# Mutating a nanobody against an acidic patch on a NUDIX protein

The starting design is a 118-residue nanobody set against a glutamate-rich surface of a NUDIX domain-containing protein from Planctomycetota.

Target sequence: MNELPHKIAVLCYLYDHAGRVLLLHRRQMPNAGMYSPIGGKLHESEGEGPHECALREIEEEIGLALSYDEIHLTGIVTERAYEHQTHWMMFLFEVTRPVRHDELKWTEFREGVLEWVPLEDVPGLDIPSTDREVMWPLVQQHRGGGFFMAHIDWGADELSWRLVESSQAE

Starting nanobody: EVQLQESGGGLVQAGGSLRLSCAASGSLSNIFYMGWYRQAPGKQREVVAVIFSDGSTRYVDSVKGRFTISRDNAKNTVYLQMNSLKPEDTAVYYCNVKKKGGYGPEEWGKGTLVTVSS

Computed backbone of the complex, before any changes:
Amino acid sequence: MNELPHKIAVLCYLYDHAGRVLLLHRRQMPNAGMYSPIGGKLHESEGEGPHECALREIEEEIGLALSYDEIHLTGIVTERAYEHQTHWMMFLFEVTRPVRHDELKWTEFREGVLEWVPLEDVPGLDIPSTDREVMWPLVQQHRGGGFFMAHIDWGADELSWRLVESSQAE
Amino acid sequence: EVQLQESGGGLVQAGGSLRLSCAASGSLSNIFYMGWYRQAPGKQREVVAVIFSDGSTRYVDSVKGRFTISRDNAKNTVYLQMNSLKPEDTAVYYCNVKKKGGYGPEEWGKGTLVTVSS
């Protein structure tokens, strides 16, 4: 079969009062040693929606139970043939209030270590090229209630992408 | 609608071990996690360890490497193996169940006292 699986995930961006974002410094393959926002796959067999998934993943990863009014869907990113293995549909959320460091109930687990990273340091971290070139810049540009949709395409091992839809916060 | 019964608390010397058990009954569908919390005198109740429905576990930093949470699905029982106990582990330990969103309130047991003498 030449068909690639199509998976749905959420990414969640949490910020503190002091200009930092919460990232997972990954310990497991793939991408061991890289940084990513927290998140995970939808429980598709259960009909889980993206907002439900975001709240669940945040509670699972850091132990913080949030409500629907504390998250905002900042973007949707579709990705064709990531690593020639998987098509992705990713829902990118922001938490709409600052998170205190003491609200994290655990910071180290099997998948990695949670770190608060100054925003200006993120481009210099070991992060996937799609995060560096597409997702991180767009998330920052639309932070505070904006929305975007982008499409990433991995033809012949070359990253290409386009901004499909964008609206700014007021 | 979920009933939780803890057991296994008691008095133990520092460096010792205890195993807590929590038997669950009632409406056990749609569980997000089961876990152990504790409350020391004069402090707020805090999480100790949780086990999610997929079997993954999380531990507060102060107990990592010393405590192990596990589950026996056939008996609907969650365990907390506590090793290398310290006086600061003295607390009432509560079992709880949290269901997935919209499926009911968080449920709590009555608690079991653990006292660790120096």

Numbering is sequential along each chain, rather than following an antibody scheme. Every structure and binding effect here is computed, not measured.

Binder F32 in CDR1 rests on target R56 and E59. In CDR2, F52 and D54 sit by target E60, while R58 hydrogen bonds to that residue's backbone and lies against target W106 and F109. Framework V47 and CDR2 V50 also meet target W106. In CDR3, K98 and K100 form salt bridges with target E59 and E46, respectively.

Mutations are always in the binder, and each design is compared with the baseline, the best design so far.

## 1. Position 52

The mutation is F to V at position 52, where the ring lies against target E60. The ranking is essentially unchanged, so the baseline stays. Valine keeps that contact, and the pose shifts to let binder S53 hydrogen bond to E60, suggesting the ring is dispensable.

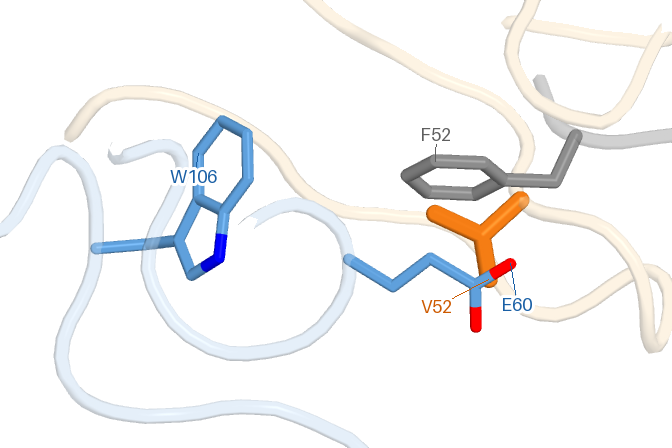
F to V at position 52 near target E60 and W106, with the old side chain gray, the new one orange and target residues blue. Only one of the repeated predictions is pictured each time, with dashes for its possible hydrogen bonds; the text counts only contacts that most of the models share.

## 2. Position 100

K to H at position 100 replaces the lysine paired with target E46. The calculation strongly disfavors it and finds no reliable binding mode. Histidine is shorter and mostly neutral, so losing the salt bridge is a plausible cause in this background.

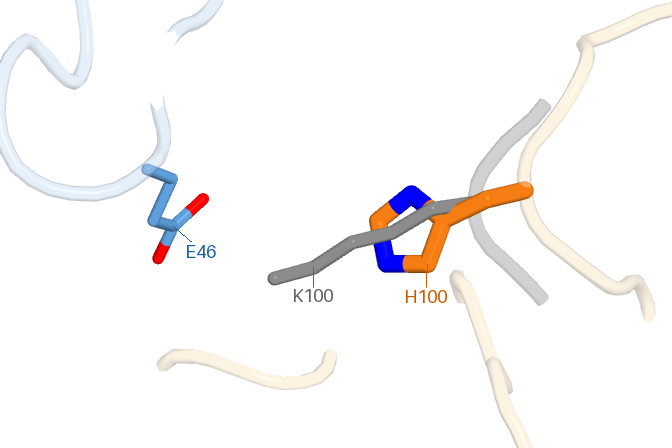
K to H at position 100, with target E46.

## 3. Positions 52, 56, 98 and 100

This design combines F to V at position 52, S to Q at position 56, K to R at position 98 and K to H at position 100. The old F52 contacts target E60, S56 grazes it, and the lysines pair with target E59 and E46.

It is predicted to bind more tightly and becomes the baseline, with all four mutations carried forward. In a shifted pose, V52 still meets E60 and R98 bridges to E59. The longer Q56 hydrogen bonds to target E111 and the R110 backbone. H100 hydrogen bonds to target H43 and nestles against E46 and E48. Neither V52 nor H100 helps alone, so the gain seems to depend on their company.

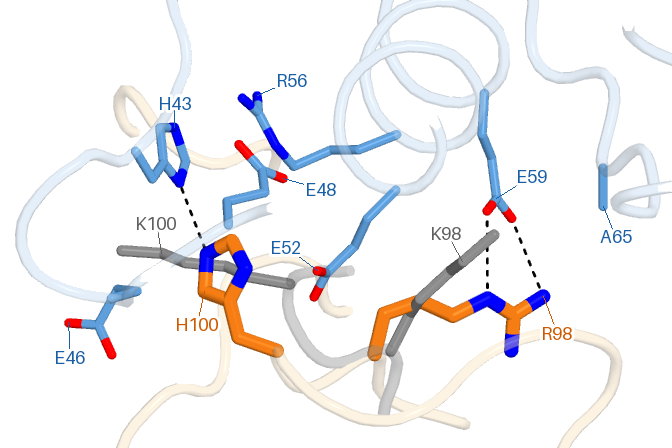
K to H at position 100 and K to R at position 98 near target H43, E46, E48 and E59, with the old binder overlaid on the new pose.

## 4. Positions 32, 54, 98 and 103

Here we have F to D at position 32, D to W at position 54, R to K at position 98 and Y to I at position 103. F32 rests on target R56, D54 is near the like-charged target E111, R98 pairs with target E59, and Y103 has no consistent partner.

The design ranks far lower, with no dependable placement. An aspartate near target E59 and E60 may be repelled, though any of the mutations could contribute.

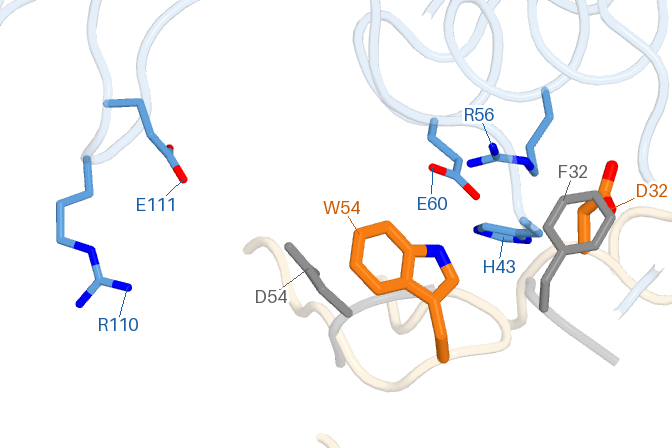
F to D at position 32 and D to W at position 54, with target R56, E60, R110 and E111.

## 5. Positions 33 and 58

Y to N at position 33 comes with R to N at position 58. The tyrosine covers target E59 and E60, and the arginine links the E60 backbone with target W106 and F109. Predicted binding is much weaker, and the pose is uncertain. Asparagine is probably too short to cover the same surfaces.

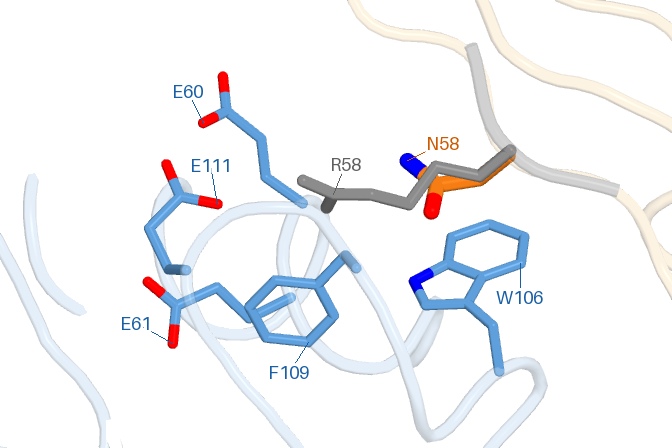
R to N at position 58, overlaid on the earlier pose beside target E60, W106 and F109.

## 6. Position 102

G to L at position 102 alters a CDR3 residue with no regular target contact. This is predicted to destabilize the complex greatly, leaving no trustworthy pose. Lost contacts cannot explain it; leucine may restrict the loop's shape in this background.

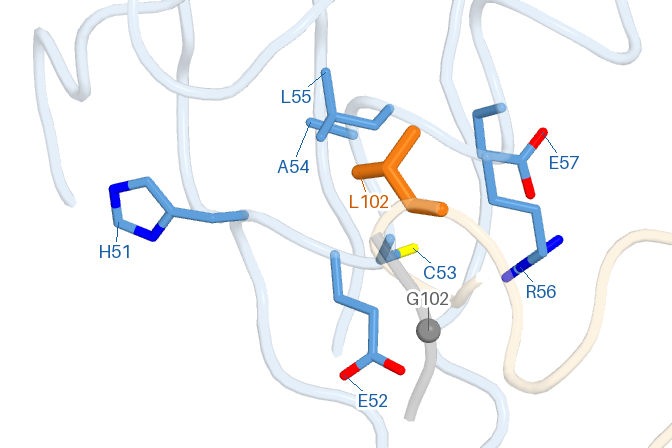
G to L at position 102, overlaid on the earlier pose beside target E52, L55 and R56.

## 7. Positions 30, 33, 53 and 103

The mutations are N to G at position 30, Y to R at position 33, S to T at position 53 and Y to D at position 103. N30 touches target E46, Y33 covers target E59 and E60, S53 hydrogen bonds to E60, and Y103 lacks a steady partner.

The design ranks about level, and the baseline stands. R33 gains a salt bridge to E59, but T53 gives up the E60 hydrogen bonds and binder Q56 loses target R110. Gains and losses may cancel.

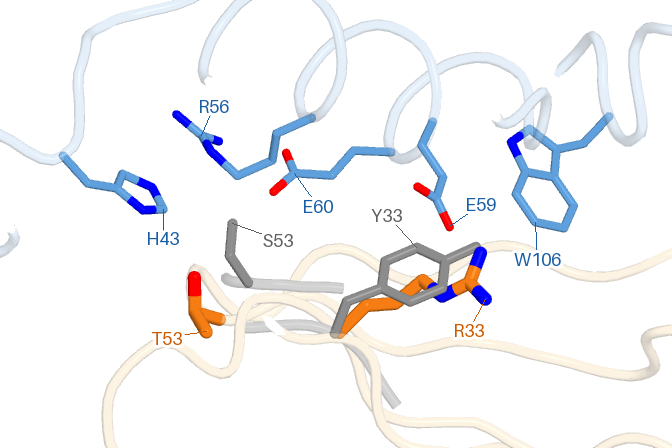
Y to R at position 33 and S to T at position 53, with target H43, E59 and E60.

## 8. Positions 98 and 101

R to K at position 98 accompanies G to V at position 101. The arginine pairs with target E59, and the glycine backbone hydrogen bonds to target E52.

The calculation disfavors the pair. K98 keeps the salt bridge, while V101 leans on target L55 and R56 in place of the E52 bond, and binder H100 loses target E48. Branched valine may distort the loop, but its effect is not isolated.

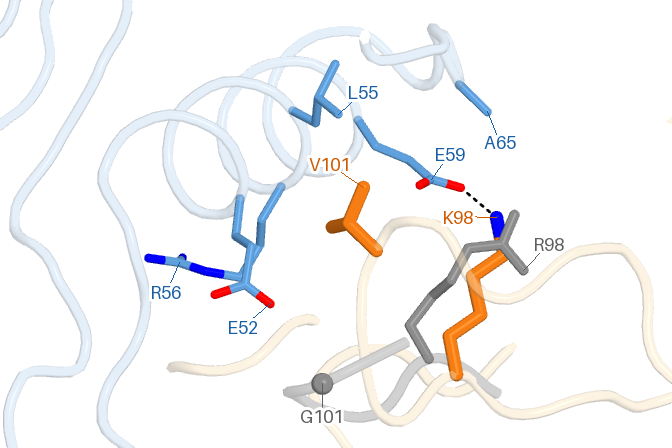
R to K at position 98 and G to V at position 101, with target E52, L55, R56 and E59.

## 9. Positions 32 and 102

This design has F to W at position 32, which rests on target R56, and G to L at position 102, which has no stable contact. It ranks higher, and both mutations enter the baseline.

W32 spreads across target R56, E59 and E60, and the L102 backbone hydrogen bonds to target Y68. Since L102 alone is strongly disfavored, W32 evidently changes the balance, perhaps because its broad ring covers more of these side chains' carbon stems. W32 is not tested alone.

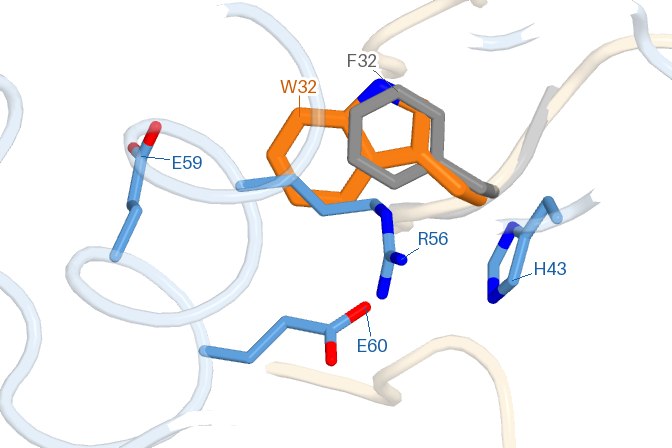
F to W at position 32, with target R56, E59 and E60.

## 10. Positions 59 and 101

Y to M at position 59 joins G to Y at position 101. Binder Y59 brushes target K105 and W106, and G101 bonds through its backbone to target E52.

The design ranks much lower. M59 only skims W106, and Y101 loses the E52 hydrogen bond. Despite new contacts elsewhere, binder H100 and Q56 lose their bonds to target H43 and R110. As with valine, a side chain at 101 may disturb the loop.

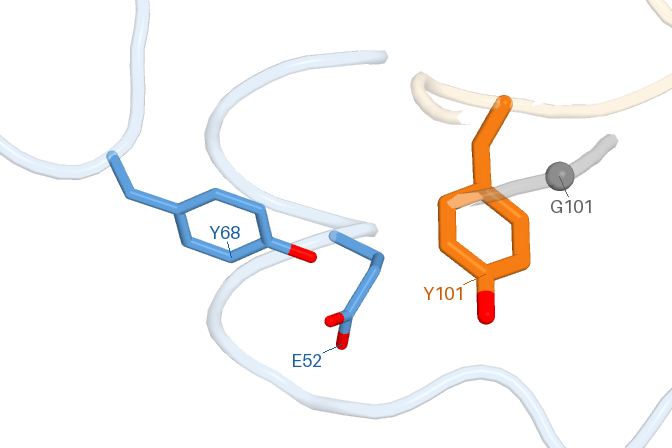
G to Y at position 101 near target E52 and Y68, with the old binder overlaid on the new pose.

## 11. Positions 33 and 52

Y to N at position 33 and V to T at position 52 replace residues resting on target E59 and E60, respectively. Much weaker binding is predicted, with no settled pose. Both mutations reduce nonpolar surface, which probably weakens packing on the glutamate stems.

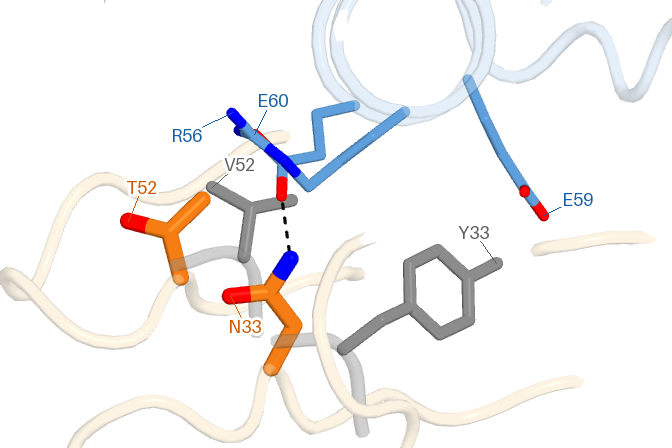
V to T at position 52 and Y to N at position 33, with target R56, E59 and E60.

## 12. Positions 30, 58, 100 and 102

The mutations are N to D at position 30, R to L at position 58, H to N at position 100 and L to G at position 102. On the target, N30 grazes E46, R58 spans E60, W106 and F109, H100 meets H43, E46 and E48, and L102 bonds to Y68.

The set is strongly disfavored and cannot be placed reliably. Leucine cannot make arginine's side-chain hydrogen bond, and D30 adds negative charge near E46, but the causes are inseparable.

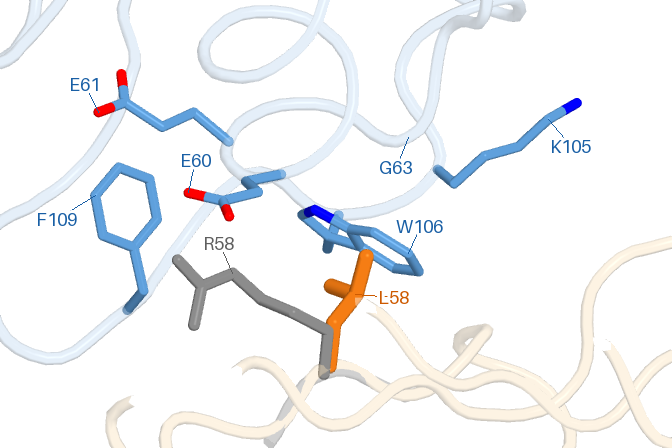
R to L at position 58, overlaid on the earlier pose beside target E60, W106 and F109.

## 13. Position 52

V to F at position 52 restores the original ring where valine contacts target E60. The ranking drops sharply, and no convincing pose emerges. The two residues are interchangeable in the starting design, so the shifted interface may have less room here.

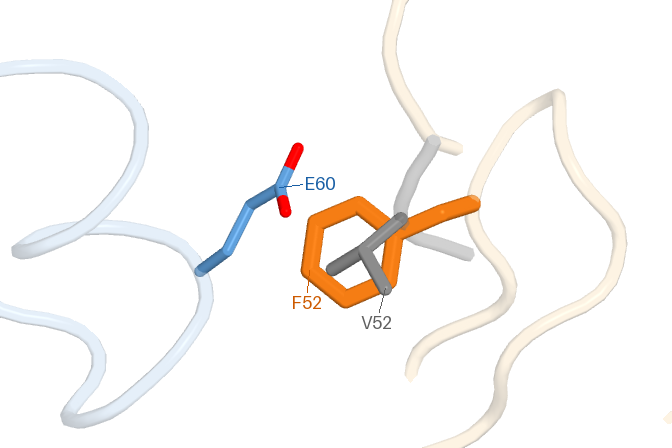
V to F at position 52, with target E60.

## 14. Positions 30, 33, 58 and 98

This design makes N to D at position 30, Y to H at position 33, R to G at position 58 and R to K at position 98. N30 lightly touches target E46, Y33 and R98 engage target E59, and R58 spans target E60, W106 and F109.

The complex is predicted to be far less stable, with its geometry unresolved. Removing the R58 side chain is a likely contributor.

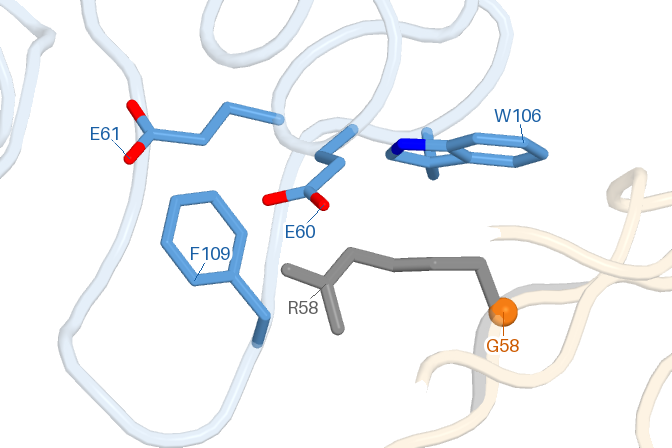
R to G at position 58, overlaid on the earlier pose beside target E60, W106 and F109.

## 15. Position 56

Q to W at position 56 replaces the amide bonded to target E111 and the R110 backbone. The calculation heavily disfavors it and gives no credible pose. Bulky, rigid tryptophan probably cannot reproduce those hydrogen bonds.

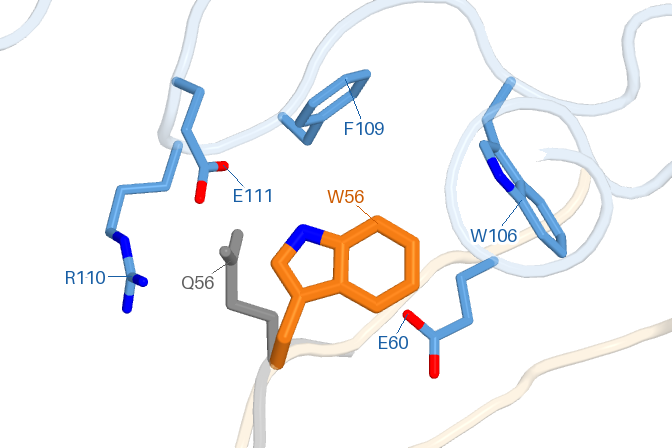
Q to W at position 56, overlaid on the earlier pose beside target R110 and E111.

## 16. Position 106

E to R at position 106 reverses the charge of a CDR3 residue with no persistent target contact. It is predicted to stabilize the complex and joins the baseline.

R106 forms a salt bridge with target E59. Binder Y103 now hydrogen bonds to E59 and rests on target L55, although L102 loses its bond to target Y68. Exchanging an acid for a base likely suits this negative surface.

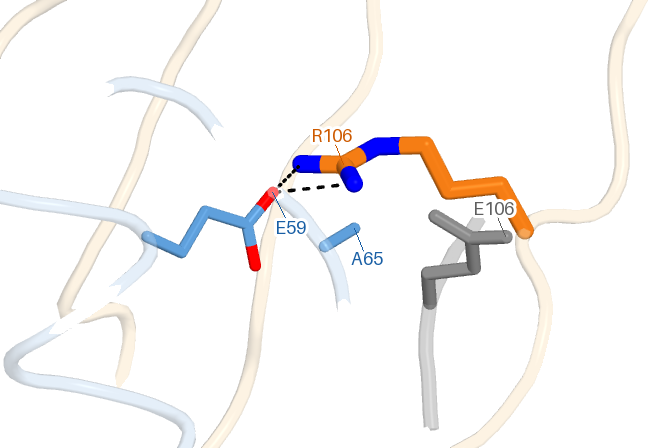
E to R at position 106 near target E59 and A65, with the old binder overlaid on the new pose.

## 17. Positions 58 and 100

R to I at position 58 is paired with H to K at position 100. The arginine engages target E60, W106 and F109, and the histidine meets target H43, E46 and E48. The design ranks far lower, without a reliable pose. Isoleucine lacks arginine's reach and charge, and lysine may no longer suit the shifted interface.

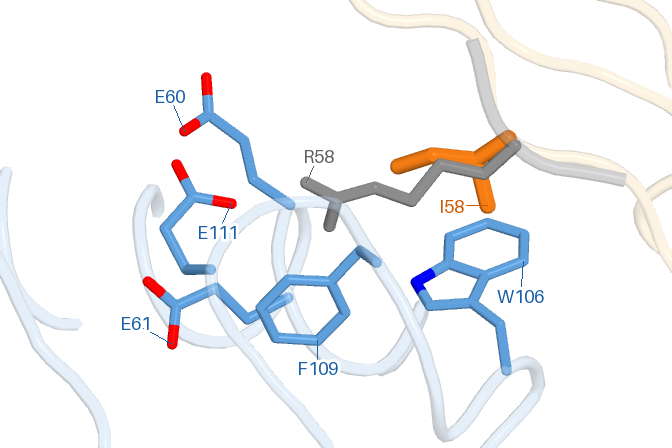
R to I at position 58, overlaid on the earlier pose beside target E60, W106 and F109.

## What this target wants from a binder

Design 16 is the best overall, ranking far above the start with a confidently predicted interface. It carries W32, V52, Q56, R98, H100, L102 and R106.

Final sequence: EVQLQESGGGLVQAGGSLRLSCAASGSLSNIWYMGWYRQAPGKQREVVAVIVSDGQTRYVDSVKGRFTISRDNAKNTVYLQMNSLKPEDTAVYYCNVRKHGLYGPREWGKGTLVTVSS

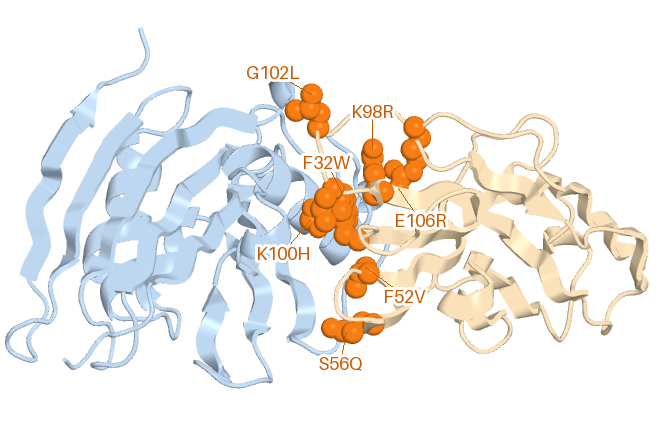
The final complex, with the target pale blue, the binder pale orange and side chains that differ from the start as orange spheres.

The predictions favor a binder that meets target E59 and E60 with both charge and packing. Binder R98 and R106 supply the salt bridges, W32, Y33 and Y103 provide aromatic cover, and compact V52 and hydrogen-bonding S53 sit against E60.

On one flank, they favor R58 linking the target E60 backbone to W106 and F109, supported by binder V47 and V50, with Q56 bonding to target R110 and E111. On the other, they favor H100 beside target H43 and glycine at binder position 101.

The calculations disfavor bulk at 56 and, in the later pose, at 52. Every design that replaces R58, puts asparagine at 33 or adds a side chain at 101 also ranks lower, though always alongside other mutations. Context matters too: H100 and L102 are each strongly disfavored alone, yet both belong to the best predicted combination.